# Side-chain replacements in a nanobody against a DUF2007 protein

The target was a bacterial DUF2007 domain-containing protein.

Target sequence: MAELVRTNDPVAISVVEGLLTSAEIPYEVADRNMSVLDGLIEVIKVRILVPDERAADARELMAEAELGDWLSG

Starting nanobody, numbered sequentially along the chain: EVQLVESGGGLVKPGGSLRLSCAASGFLSSFKNMAWFRQAPGKEREFVSAILRGGIEFYARSVKGRFTISRDNAKNSLYLQMNSLRAEDTAVYYCAASNASLRRFVYGDADYWGQGTLVTVSS

All structures and binding changes described here were predicted by computation rather than measured.

1. Taken on its own, S101A appeared neutral for predicted binding. Ser101, in the binder's CDR3 loop, only grazed the target's Glu66, and alanine did the same, suggesting that the hydroxyl contributed little. The starting design remained the reference, the best design so far.

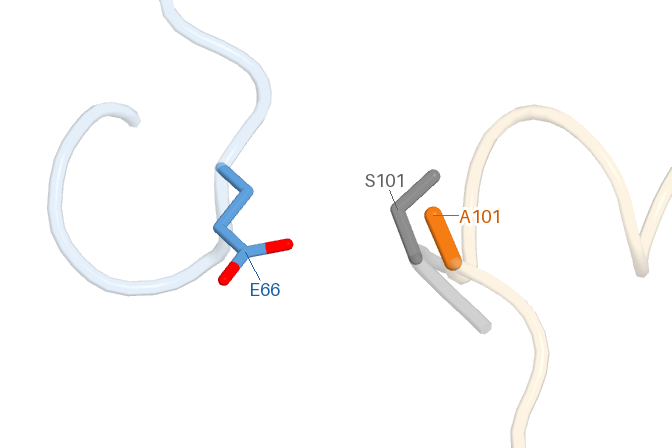
S101A beside target Glu66, with the old side chain in gray, the new one in orange and the target residue in blue. Each close-up shows one of several predicted models, with close polar atoms joined by dashes; the text follows the consensus of the predictions, so the two can differ.

2. When placed in the reference, Y107G seemed unfavorable to modelled binding. Tyr107 of CDR3 had hydrogen-bonded to the target's Asp9 and rested against Asp9, Val11 and Trp70. Glycine offers neither a ring nor a hydroxyl, which probably explains why the mutant had no reliable bound position.

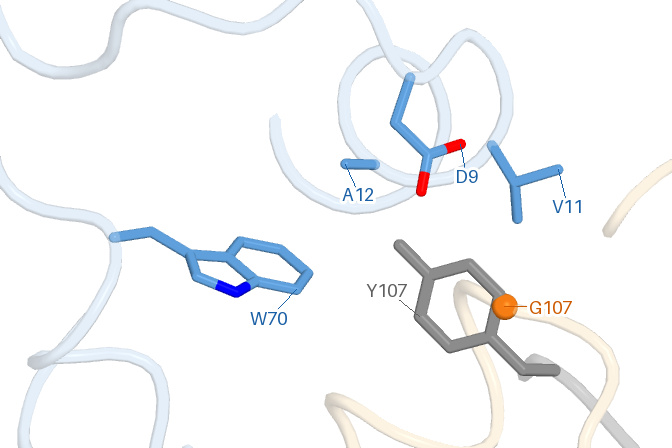
Y107G with target Asp9, Val11, Ala12 and Trp70.

3. F58W, in the binder's CDR2 loop, was predicted to weaken binding. Phe58 had lain against Val15, Gly18 and Leu19 on a target helix. The mutant could not be placed with confidence, but the larger indole may have been too bulky for that surface.

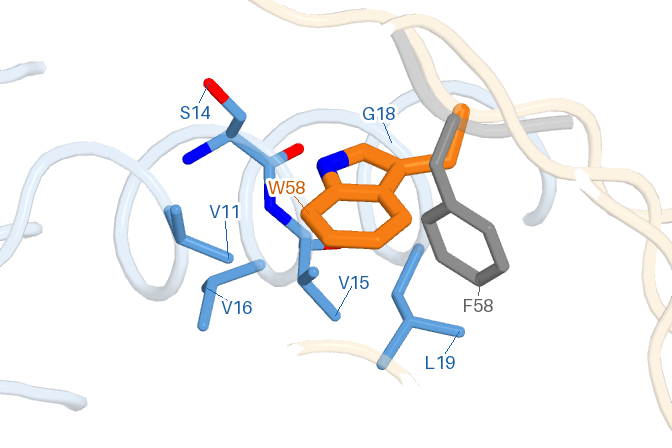
F58W laid onto the reference pose, near target Val15, Gly18 and Leu19.

4. With I56Q+R103S, computed target engagement fell below that of the reference. Ile56 of CDR2 had touched the target's Leu19 and Ser22, while Arg103 of CDR3 had lain along Leu67, Asp69 and Trp70, forming a salt bridge with Asp69. No dependable complex emerged. Loss of nonpolar contact or of the charge pair could have been responsible, and this mutant did not separate the two replacements.

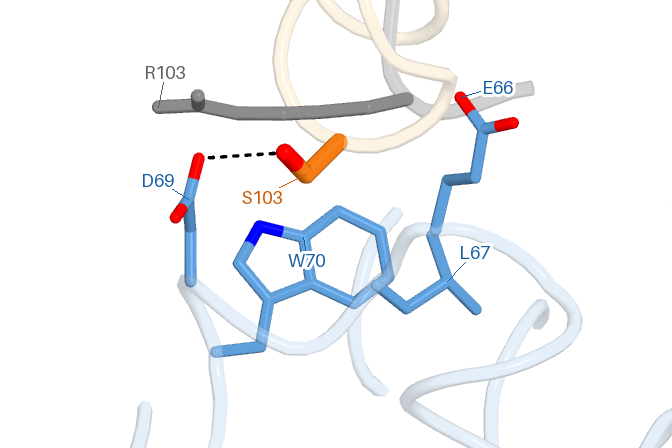
R103S with target Glu66, Leu67, Asp69 and Trp70.

5. By itself, F58G appeared to disfavor predicted binding. Removing the binder's ring left no side chain to cover the target's Val15 and Leu19, and the binding geometry became uncertain. Together with the tryptophan result, this suggested that position 58 needed a nonpolar group of limited size.

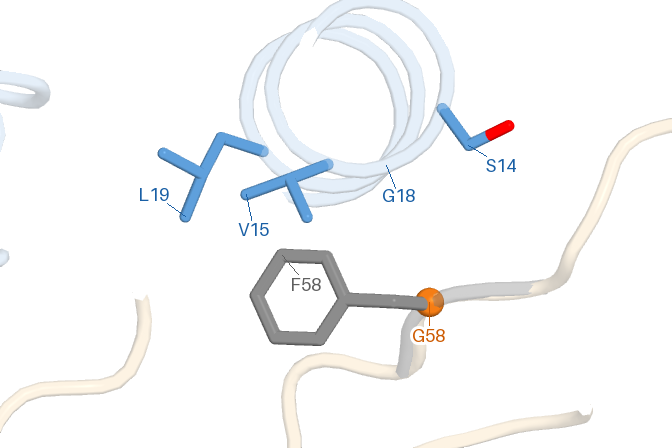
F58G laid onto the reference pose, near target Ser14, Val15, Gly18 and Leu19.

6. Introduced into the reference, I56N seemed unfavorable to computed binding. A short polar amide replaced the hydrocarbon that had met the target's Leu19 and Ser22. Its contacts could not be assigned reliably, but an amide is plausibly a poor partner for leucine, since it gives up hydrogen bonds to water on burial.

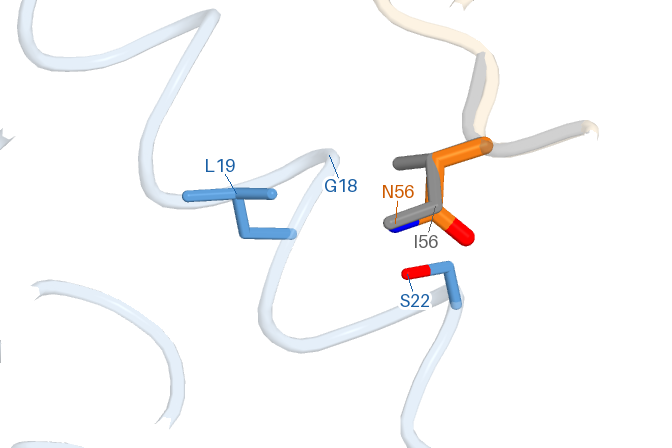
I56N laid onto the reference pose, near target Gly18, Leu19 and Ser22.

7. I56Q in the binder weakened predicted binding. Glutamine reaches farther than asparagine, yet it too gave no convincing complex, pointing to polarity beside the target's Leu19 as the likelier difficulty. This replacement was therefore enough to cause a loss without R103S, whose own effect remained unknown.

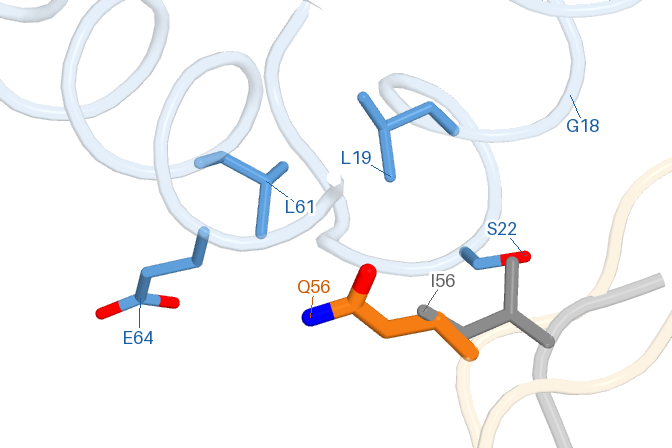
I56Q with target Gly18, Leu19, Ser22, Leu61 and Glu64.

8. With Y107K, modelled engagement was reduced relative to the reference. Lysine could in principle pair with the target's Asp9, but no trustworthy arrangement was found. A flexible charged chain apparently could not stand in for a ring that had met Val11 and Trp70 on the target while positioning a hydrogen bond.

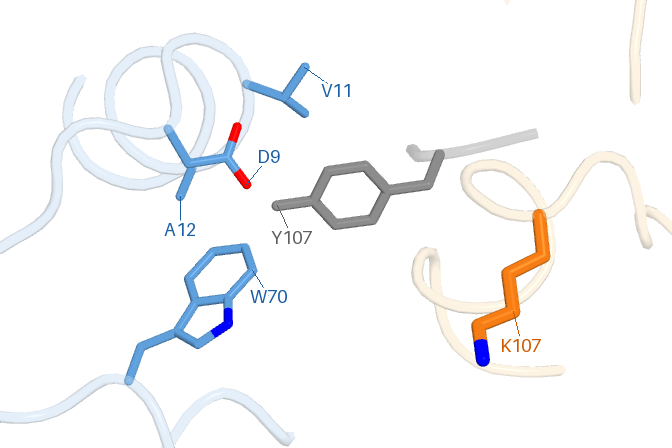
Y107K laid onto the reference pose, near target Asp9, Val11, Ala12 and Trp70.

9. Taken alone, F58I appeared to favor predicted binding. Whereas phenylalanine had contacted the target's Val15, Gly18 and Leu19, isoleucine settled against Ser14 and Val15. The smaller, branched side chain may have fitted the helix more comfortably while preserving nonpolar contact. This mutant became the reference.

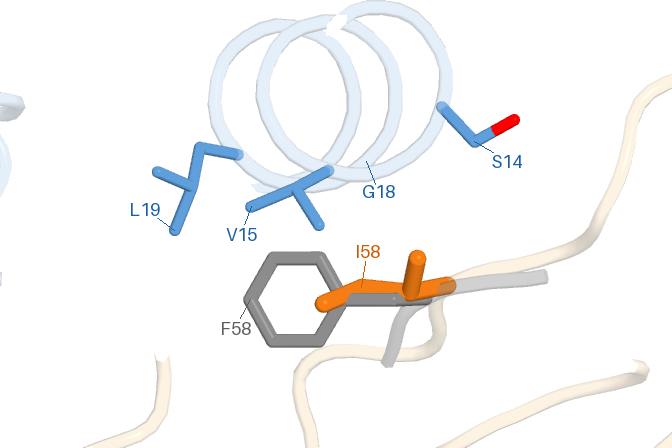
F58I with target Ser14, Val15, Gly18 and Leu19.

10. In the new reference, Y107E seemed unfavorable to modelled binding, and the binder's placement became unclear. Glutamate removed the aromatic ring and would have brought a negative charge near the target's Asp9. Since glycine and lysine had also fared poorly, loss of the tyrosine's packing and hydrogen bond was the simplest shared explanation.

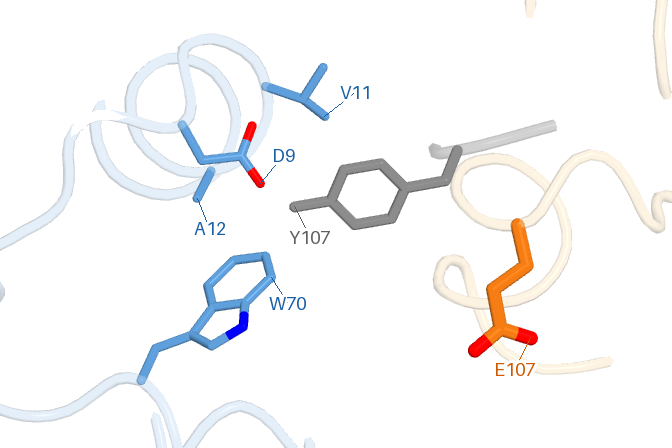
Y107E laid onto the reference pose, near target Asp9, Val11, Ala12 and Trp70.

11. E57L, in the binder's CDR2, was predicted to strengthen binding. Both glutamate and leucine made only glancing contact with the target's Gly18, so direct contacts did not explain the gain. Removing a negative charge near an acidic target may have helped. E57L was carried forward with F58I.

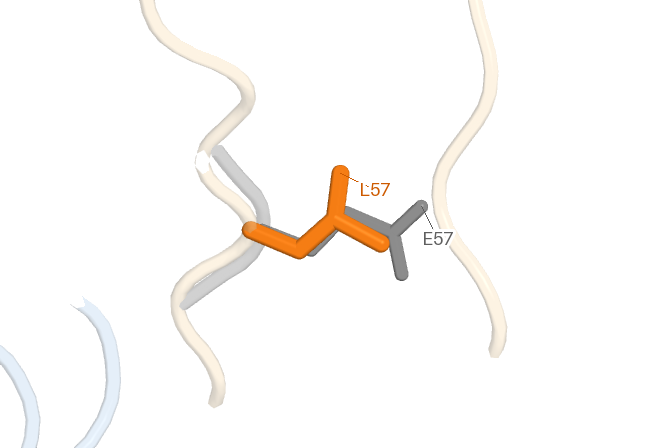
E57L, with no target residue close enough to be drawn.

12. With the reversion I58F, computed engagement dropped far below that of the reference. Ile58 had fitted against the target's Ser14 and Val15, whereas the restored ring yielded no well-defined complex. The apparent preference for a compact aliphatic side chain thus held with Leu57 alongside it in the binder, and isoleucine was retained.

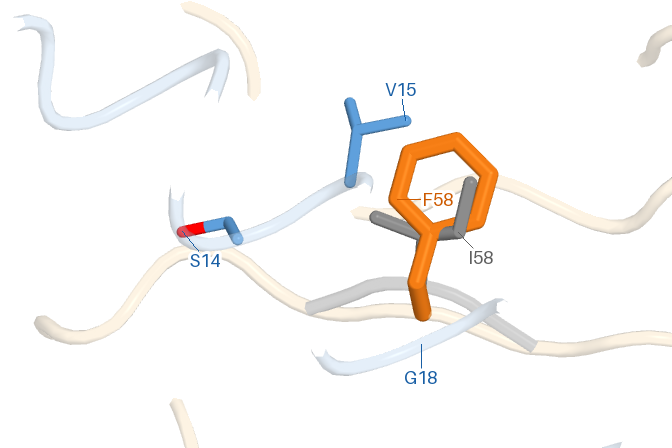
I58F laid onto the reference pose, near target Ser14, Val15 and Gly18.

13. Taken together, I56P+S101A appeared to favor predicted binding. The binder's Pro56 kept the contacts with target Leu19 and Ser22, and Ala101 still only brushed target Glu66. Elsewhere, the binder's Arg103 lost its salt bridge to target Asp69. Proline may have stiffened CDR2 while keeping a nonpolar surface, but it was never tested alone, and the earlier neutrality of S101A came from a different background. Both replacements entered the reference.

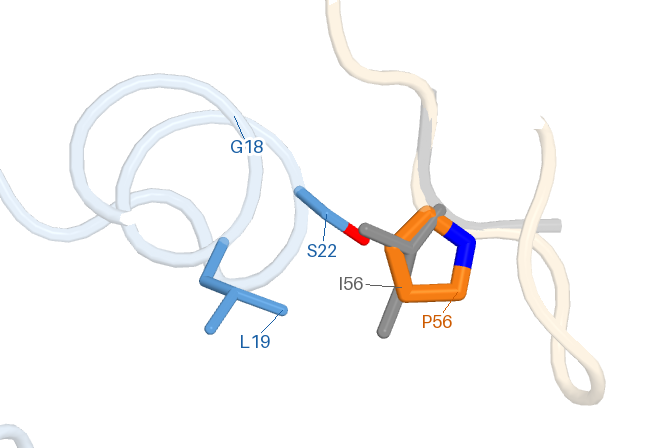
I56P with target Gly18, Leu19 and Ser22.

14. Placed in that reference, P56N+R103L seemed strongly unfavorable to modelled binding. Asn56 still touched the target's Leu19 but no longer Ser22. Leu103 kept contact with target Trp70 but lacked arginine's hydrogen bond to the backbone of Glu66. A backbone hydrogen bond from the binder's Tyr59 to target Ser14 also disappeared, and a new contact between binder Leu102 and target Leu67 evidently did not compensate. The result agreed with the earlier cost of amides at position 56, although either replacement could have contributed.

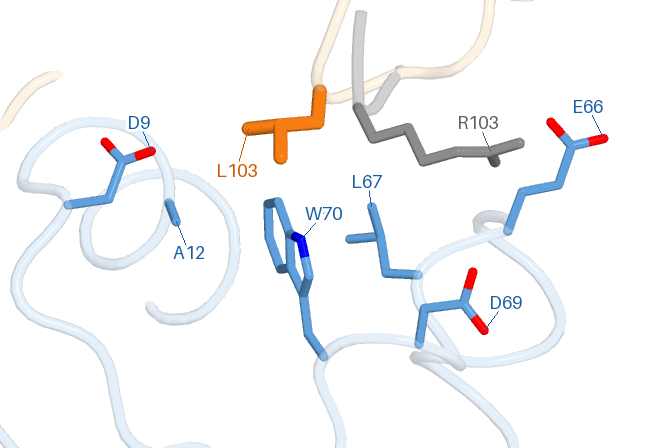
R103L with target Glu66, Leu67, Asp69 and Trp70 among the surrounding residues.

15. G54S+R103K in the binder left predicted binding about as it was. Neither glycine nor serine at CDR2 position 54 made a persistent target contact. Lys103 gave up the hydrogen bond to the target's Glu66 backbone, but lay against Leu67 and Trp70 and formed a salt bridge with Asp69. These changes may have balanced, and the pair was not kept.

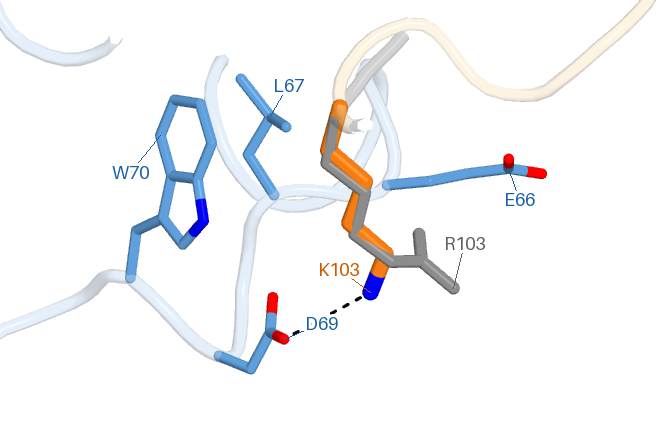
R103K from the double mutant, with target Glu66, Leu67, Asp69 and Trp70.

16. With R103K alone, computed engagement was comparable to that of the reference. Lysine made the same exchange of contacts, implying that G54S had mattered little. Either long, positively charged side chain seemed to suit this patch of the target, where acidic residues border Trp70. The reference kept arginine.

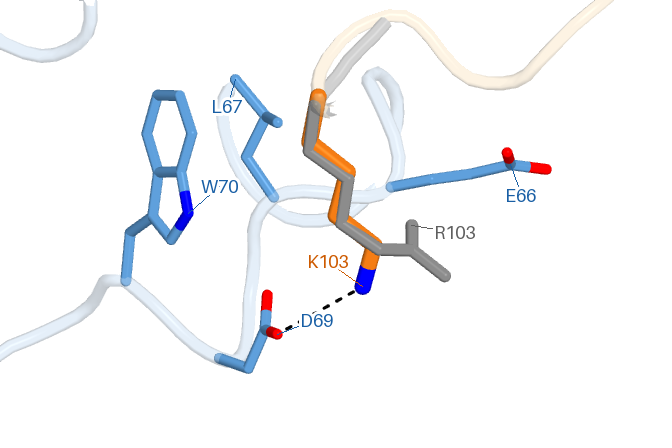
R103K as a single replacement, with target Glu66, Leu67, Asp69 and Trp70.

The best design overall was mutant 13, which carried I56P+E57L+F58I+S101A. It was predicted to bind far better than the starting nanobody, and its interface was modelled with moderate confidence.

Final sequence: EVQLVESGGGLVKPGGSLRLSCAASGFLSSFKNMAWFRQAPGKEREFVSAILRGGPLIYARSVKGRFTISRDNAKNSLYLQMNSLRAEDTAVYYCAASNAALRRFVYGDADYWGQGTLVTVSS

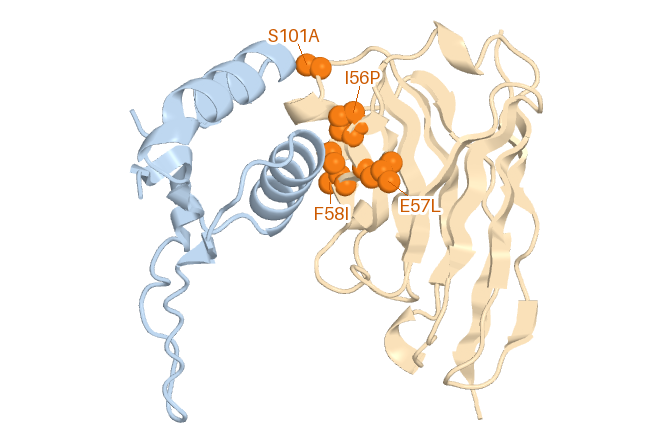
The final complex, with the target in pale blue, the binder in pale orange and the side chains that differ from the start as orange spheres.

Against this target, the predictions favored compact nonpolar CDR2 side chains along the helix running through Ser14 to Ser22. The binder's Pro56 met target Leu19 and Ser22, and Ile58 met target Ser14 and Val15. Leucine was preferred to glutamate at binder position 57, despite scant contact. Hydrogen bonds from the binder's Tyr59 backbone to target Ser14, and from framework Lys64 to target Tyr27, completed this side of the interface, although neither binder residue was varied.

In CDR3, the predictions favored tyrosine at 107, to reach the target's Asp9 and Val11, and accepted arginine or lysine at 103, beside target Trp70. The binder's Leu102 and Val106, also never varied, covered the target's Val11 and Val15 between them. The replacements to avoid, by these predictions, were polar amides at binder position 56, glycine or aromatic rings at 58, and glycine or charged side chains at 107.